Mutating a minibinder against a polymer-forming cytoskeletal protein

A histidine stands at the end of an exposed strand of the target, a polymer-forming cytoskeletal protein from Bacteroidota. A 78-residue minibinder pairs its first strand with that edge and lays its second helix alongside. All structures and outcomes here come from computer prediction, with no laboratory measurement.

Target: MFGSKKTETVTTTPTKTTSSNGTSSALNSIVHGTKIDGKIHCEHDVRIDGTLKGSLTCDSKVIIGPTGLVDGDIECENAVIEGHFTGILTVRDSLQVKESANIKGDINTDKLVVHSGAVFNVSCLMKNEMITEKSSNGIYQEVE

Starting binder: GGPIEVELPFKSKKEIEGAKEIYEKLKEKFKDSKIELEPEPYKDEFIIIAYIYESELFNEFIKEFNKLEKEMQEKLAQ

Backbone model:
Amino acid sequence: MFGSKKTETVTTTPTKTTSSNGTSSALNSIVHGTKIDGKIHCEHDVRIDGTLKGSLTCDSKVIIGPTGLVDGDIECENAVIEGHFTGILTVRDSLQVKESANIKGDINTDKLVVHSGAVFNVSCLMKNEMITEKSSNGIYQEVE
Amino acid sequence: GGPIEVELPFKSKKEIEGAKEIYEKLKEKFKDSKIELEPEPYKDEFIIIAYIYESELFNEFIKEFNKLEKEMQEKLAQ
């Protein structure tokens, strides 16, 4: 049933790394059809065209493409949303919501740009205001 | 820790009159907020820019904007 071949040695052929020749592997890309349930941490830009359930922390830019779907928490420096997001979105600098986007949940950002046509049902979580209001209510430092 | 800068660009000539109406209604309702309407020279675009310092005010602002934009879109569809 199973023929045996004596092709013993595969001499190392690590040239695959060089023959990829310009297909960038430095880009963090989650392509359409990929599903991730869990936590991701990236230091570089991330593009999401697939599905992520869980959390993403990125030191740079997050792009959710038109086919992308994220349910959970994102923390990043800048974001561009063209697809679907539900959950908590913390963007330290600029959040751009494109015409095709659908966002639901809570956001915190310094700058918000919302293009006409986008669907967004969001509330803001301003860290400084939230902390101040809880202190004013007398439930001081045991706030979770 | 400063305010959230909210920018609401309107990129269509059909939306220009609606954008002006939305601006006037937002400015009237949110008198304590700095709200500006900036025309983009050489582009048929208008941008409403609002500076929001409080979470409750942001939530009310977004709710009102969503309502007004929906009304504008319904008028344009007629």

Residues numbered above 100 are the target's, and the rest are the binder's. Each variant is compared with the reference, the best design so far.

What follows from changing phenylalanine 65 to arginine, at a second-helix position with no stable target contact? The variant ranks far higher and becomes the reference. Arg65 hydrogen bonds to the backbone of His115, so its long, polar side chain probably reaches a partner that phenylalanine cannot use.

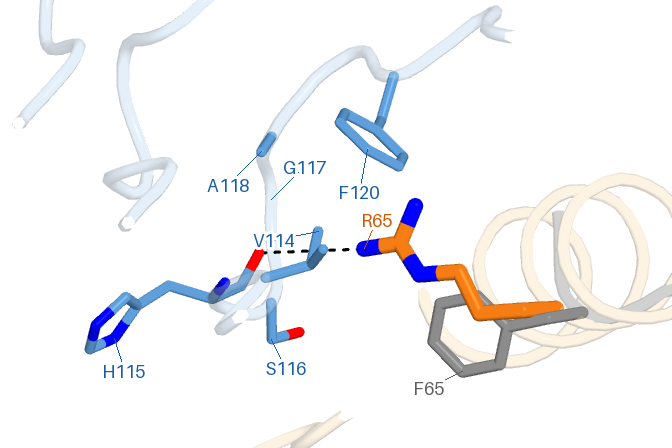
Phenylalanine 65 to arginine near His115 and Ala118, with the old side chain gray, the new one orange and target residues blue. The close-ups each come from a single predicted structure, whose polar contacts are dashed; the discussion ignores those that don't recur across predictions.

Pro9 rests against Val113 and His115, while Met72 grazes Ser116. How do proline 9 to valine and methionine 72 to asparagine fare? They come out ahead in the prediction, and both are kept. Val9 forms backbone hydrogen bonds with Val114 and Ser116, while Asn72 makes no lasting contact. Valine supplies the backbone NH that proline lacks, plausibly extending the strand pairing, though neither mutation is tested alone.

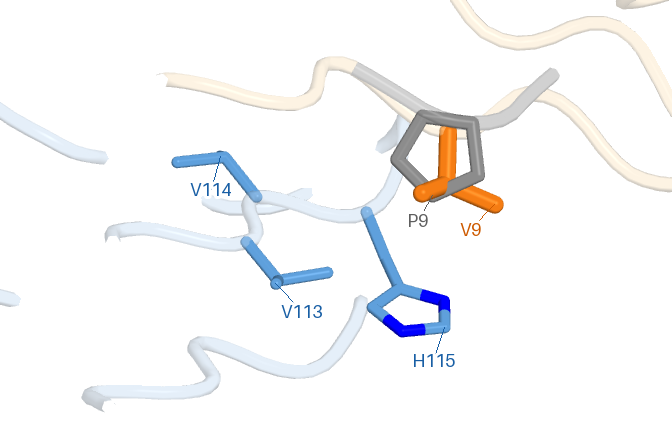
Proline 9 to valine beside Val113, Val114 and His115.

Glu7 forms a salt bridge with Lys111, and Leu8 leans on Val114. What about glutamate 7 to lysine with leucine 8 to valine? The pair ranks lower. Backbone pairing survives, but the bridge is gone and Val8 hardly reaches Val114; either loss could contribute.

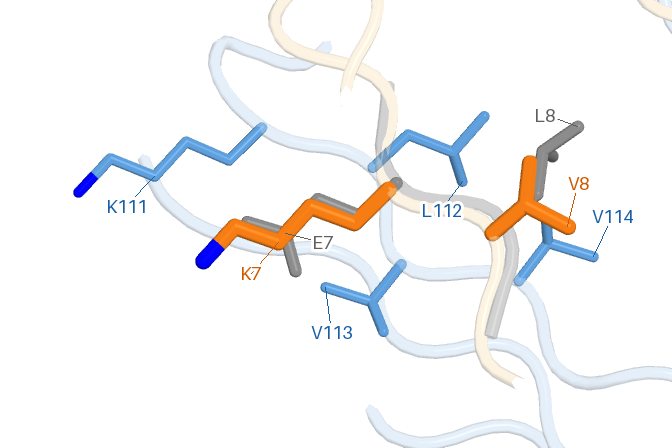
Glutamate 7 to lysine and leucine 8 to valine along Lys111 to Val114.

Glu5 pairs with the target strand and bridges to Lys111, Glu54 brushes Met126 and Glu129, and Arg65 now bonds to the Ala118 backbone. What comes of glutamate 5 to alanine, glutamate 54 to isoleucine and arginine 65 to glutamine? They are predicted to be severely damaging. The binder cannot be placed reliably, so blaming the two lost charged anchors remains a guess.

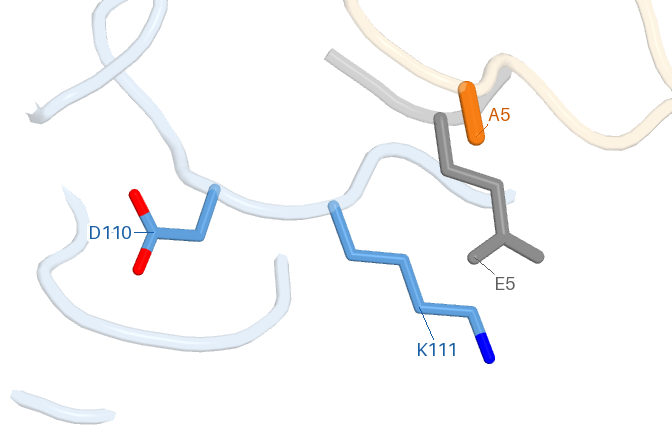
Glutamate 5 to alanine near Asp110 and Lys111.

Gln73 hydrogen bonds to Ser116. Does glutamine 73 to leucine matter? The ranking hardly moves. Leu73 has no persistent contact, suggesting that this bond is dispensable.

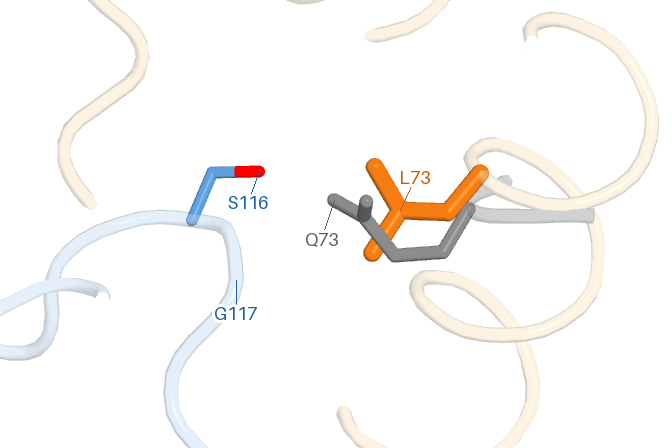
Glutamine 73 to leucine near Ser116 and Gly117.

Val6 sits against Leu112, and Glu69 bonds to Ser116 and the Gly117 backbone. What do valine 6 to arginine and glutamate 69 to lysine do? The variant falls far behind in the prediction, with no trustworthy arrangement of the complex. A charge beside greasy Leu112 could be costly, as could losing the hydrogen bond acceptor at 69.

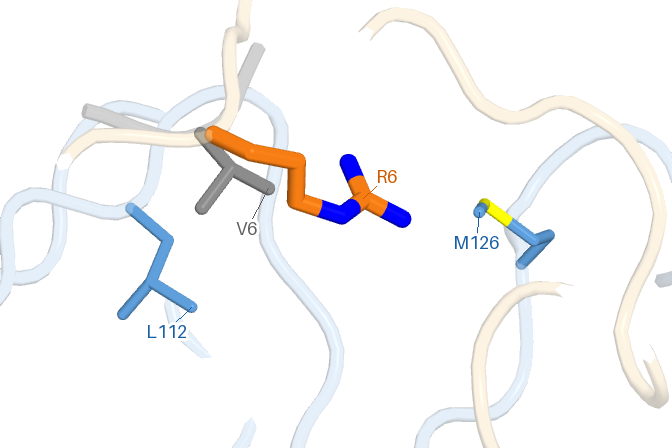
Valine 6 to arginine near Leu112 and Met126, with the variant laid onto the earlier design's pose.

Phe10 touches Ser116, Ile62 touches Phe120, and Arg65 holds the Ala118 backbone. How does the complex take phenylalanine 10 to histidine, isoleucine 62 to leucine and arginine 65 to lysine? The set is predicted to destabilize it greatly. His10 and Leu62 keep their partners, but Lys65 finds none and Glu69 loses Ser116. Lysine may be a poor substitute for arginine's branched tip, though it is not isolated here.

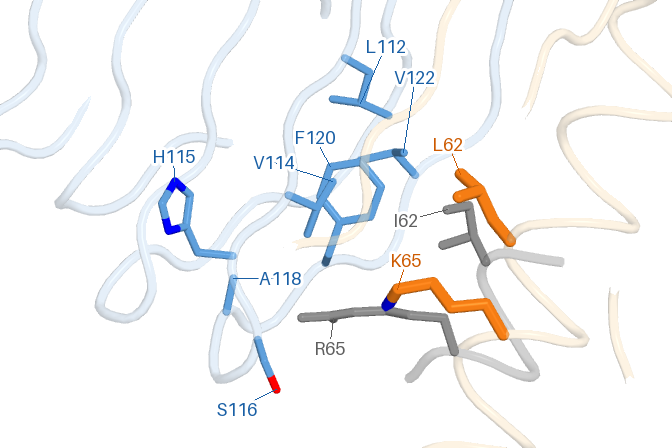
Arginine 65 to lysine and isoleucine 62 to leucine near His115, Ala118 and Phe120.

Glu7 bridges to Lys111, while Asn59 touches Ser123 and bonds to the Cys124 backbone. What happens with glutamate 7 to aspartate and asparagine 59 to glutamine? They are predicted to be tolerated. Asp7 retains the bridge, and Gln59 keeps only Ser123, so its backbone bond appears expendable.

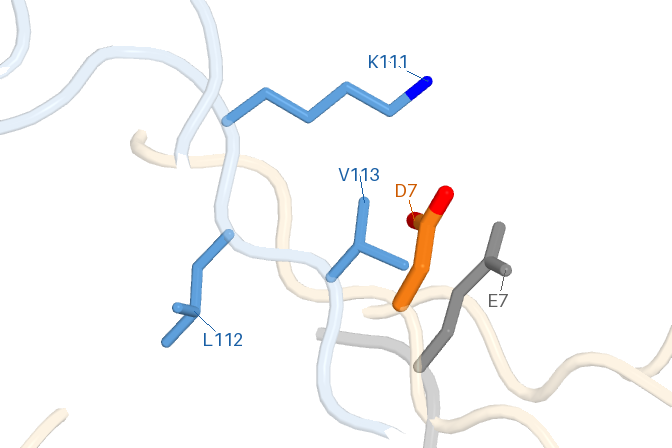
Glutamate 7 to aspartate near Lys111 and Val113.

Lys11 lies against His115, Tyr53 skims Met126, and Asn66 bonds to the Phe120 backbone. Where do lysine 11 to phenylalanine, tyrosine 53 to phenylalanine and asparagine 66 to valine lead? The variant ranks worse. Phe11 keeps His115 and Phe53 stays marginal, but Val66 cannot make asparagine's bond and Arg65 loses Ala118. These polar losses are plausible causes.

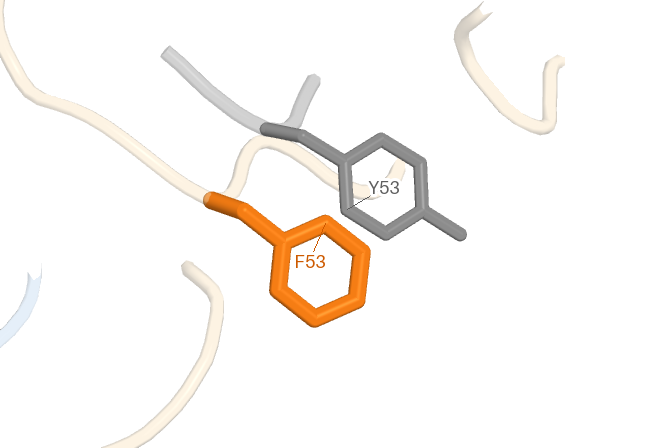
Tyrosine 53 to phenylalanine, with no target residue close enough to draw.

With Glu7 bridging to Lys111 and Lys11 against His115, what is the effect of glutamate 7 to arginine and lysine 11 to methionine? The prediction is essentially level. Arg7 puts a like charge near Lys111 but preserves backbone pairing, and Met11 only grazes His115. The salt bridge at 7 therefore seems optional.

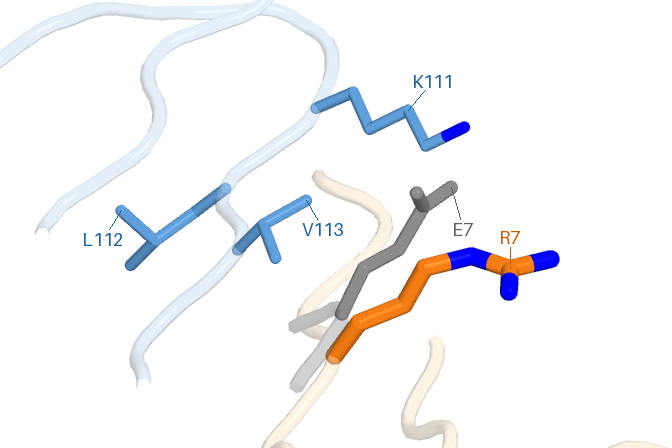
Glutamate 7 to arginine near Lys111 and Val113.

Phe58 nestles among Ile107, Leu112 and Val122 through Cys124, plus Met126. What if phenylalanine 58 to tyrosine joins glutamate 7 to isoleucine, opposite Lys111, and glutamate 54 to glutamine, at the fringe of Met126 and Glu129? This combination comes out behind in the prediction. Ile7 stays paired without the bridge, Gln54 remains peripheral, and Tyr58 loses Val122, Ser123 and Met126. The added hydroxyl may suit this hydrophobic patch poorly, though the mutations are not separated.

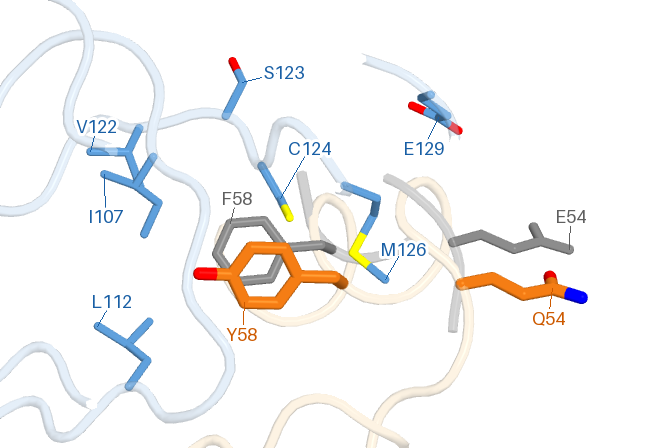
Phenylalanine 58 to tyrosine and glutamate 54 to glutamine near Ile107, Leu112, Cys124 and Met126.

Glu54 brushes Met126 and Glu129, Arg65 bonds to Ala118, and Glu69 holds Ser116 and Gly117. How do glutamate 54 to aspartate, arginine 65 to tyrosine and glutamate 69 to aspartate compare? They rank about the same. Asp54 stays marginal, Asp69 keeps glutamate's bonds, and Tyr65 settles against Val114. That contact may offset the lost backbone bond, so arginine is not the only workable residue here.

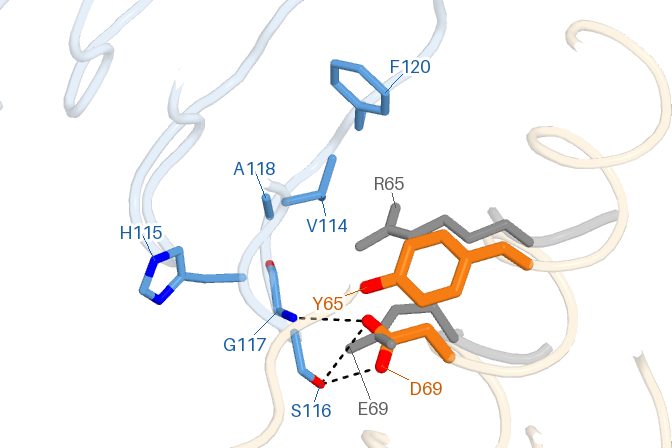
Arginine 65 to tyrosine and glutamate 69 to aspartate near Val114, Ser116 and Gly117.

Ile52 contacts Met126, Glu56 has no regular partner, and Glu69 holds Ser116 and Gly117. What results from isoleucine 52 to phenylalanine, glutamate 56 to lysine and glutamate 69 to aspartate? The set is predicted to be advantageous and becomes the reference. Phe52 only skims Met126, Lys56 remains free, and Asp69 keeps the same partners. Arg65 regains the His115 backbone and Gln73 meets Gly117, hinting at a snugger fit, but no single mutation can be credited.

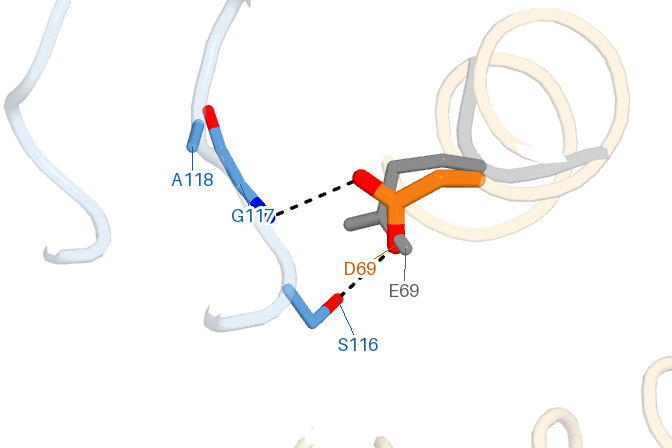
Glutamate 69 to aspartate near Ser116, Gly117 and Ala118, with the old binder laid onto the new pose.

Glu54 still brushes Met126 and Glu129. What does glutamate 54 to lysine change? The ranking holds steady. Lys54 is just as loosely engaged, probably too loosely for its charge to matter.

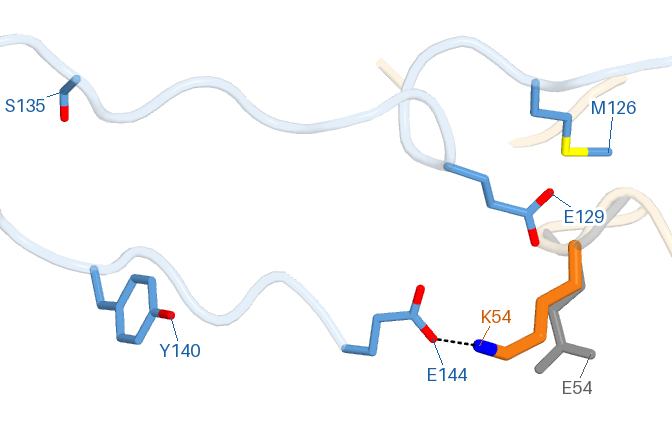
Glutamate 54 to lysine near Met126 and Glu129.

Leu8 now only grazes Val114. How does leucine 8 to isoleucine do? It is predicted to be neutral. Ile8 meets Val114 more fully, but either hydrophobic shape apparently serves.

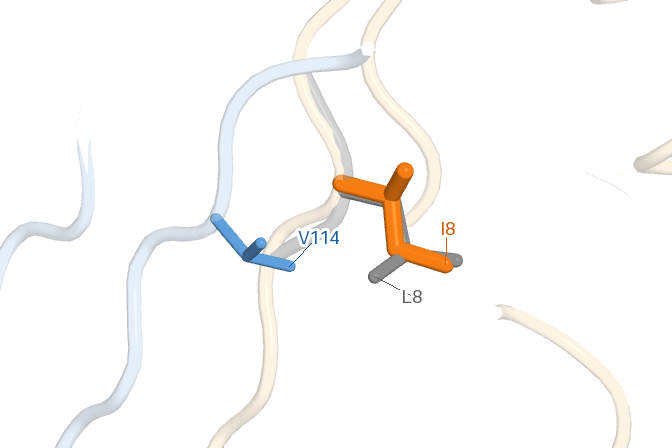
Leucine 8 to isoleucine beside Val114.

Tyr53 skims Met126 and Glu129, while Gln73 bonds to Ser116 and touches Gly117. What about tyrosine 53 to phenylalanine with glutamine 73 to histidine? The pair ranks lower. His73 adds a bond to the Gly117 backbone, Phe53 stays marginal, and Glu5 loses its bridge to Lys111. These contacts offer no clear explanation, although both variants carrying Phe53 fall behind.

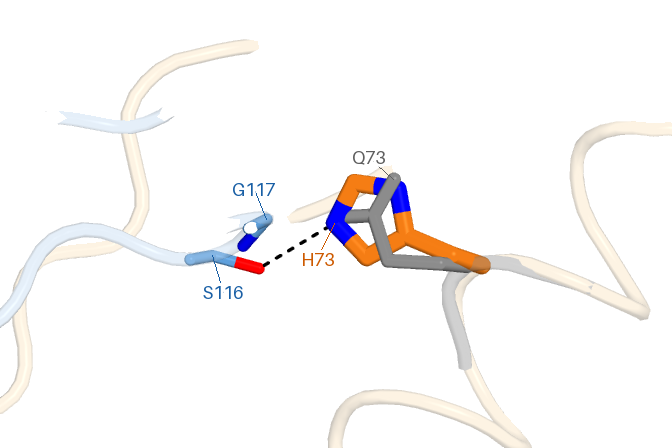
Glutamine 73 to histidine near Ser116 and Gly117.

Lys11 lies against His115. Does lysine 11 to leucine shift the prediction? It makes little difference. Leu11 scarcely reaches His115, suggesting again that this contact contributes little.

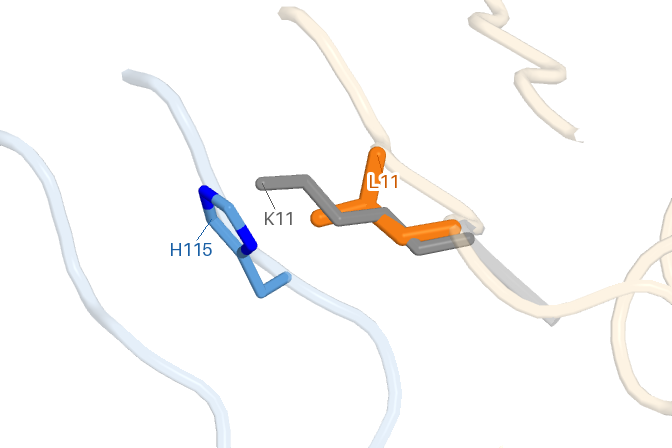
Lysine 11 to leucine beside His115.

Arg65 bonds to the backbones of His115 and Ala118. What comes of arginine 65 to tryptophan? The variant ranks worse. Trp65 rests against Ser116 and makes neither bond, and its bulk apparently fails to compensate.

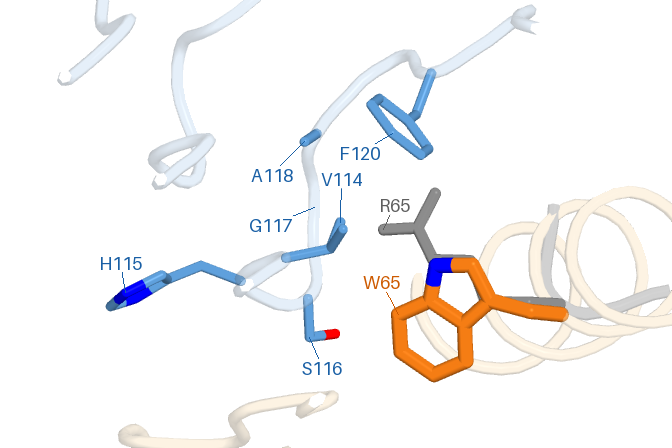
Arginine 65 to tryptophan near His115, Ser116 and Ala118.

The best design carries Val9, Phe52, Lys56, Arg65, Asp69 and Asn72. It ranks far above the start, with a confidently predicted interface.

Final binder: GGPIEVELVFKSKKEIEGAKEIYEKLKEKFKDSKIELEPEPYKDEFIIIAYFYESKLFNEFIKERNKLDKENQEKLAQ

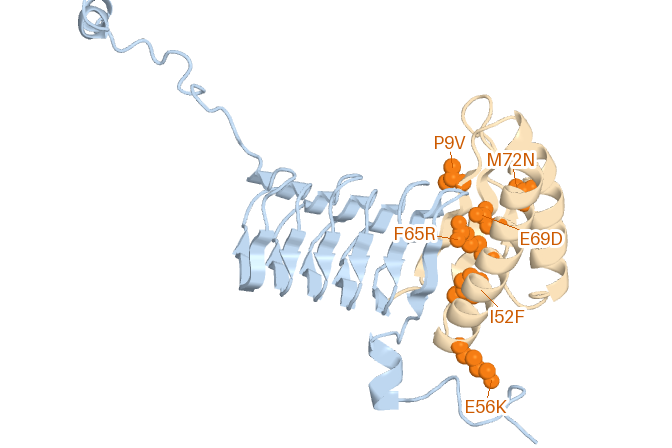
The final complex, with the target pale blue, the binder pale orange and side chains that differ from the start as orange spheres.

The predictions favor a binder strand paired along Asp110 to Ser116 through positions 5, 7 and 9, with a backbone NH available at 9. They favor hydrophobic side chains facing the greasy surface: Val6 at Leu112, Phe58 at Ile107, Leu112 and Cys124, and Ile62 at Phe120. The Ser116 loop and its neighbors suit hydrogen bonding partners: arginine at 65, the only gain traced to a single mutation, asparagine at 66 and an acidic residue at 69. Positions 7, 11, 54 and 73 accept some variety.

The predictions argue against phenylalanine or tryptophan at 65. With less certainty, because these appear only in combinations, they discourage positive charge at 6 or 69, lysine or glutamine at 65, alanine at 5, phenylalanine at 53, tyrosine at 58 and valine at 66.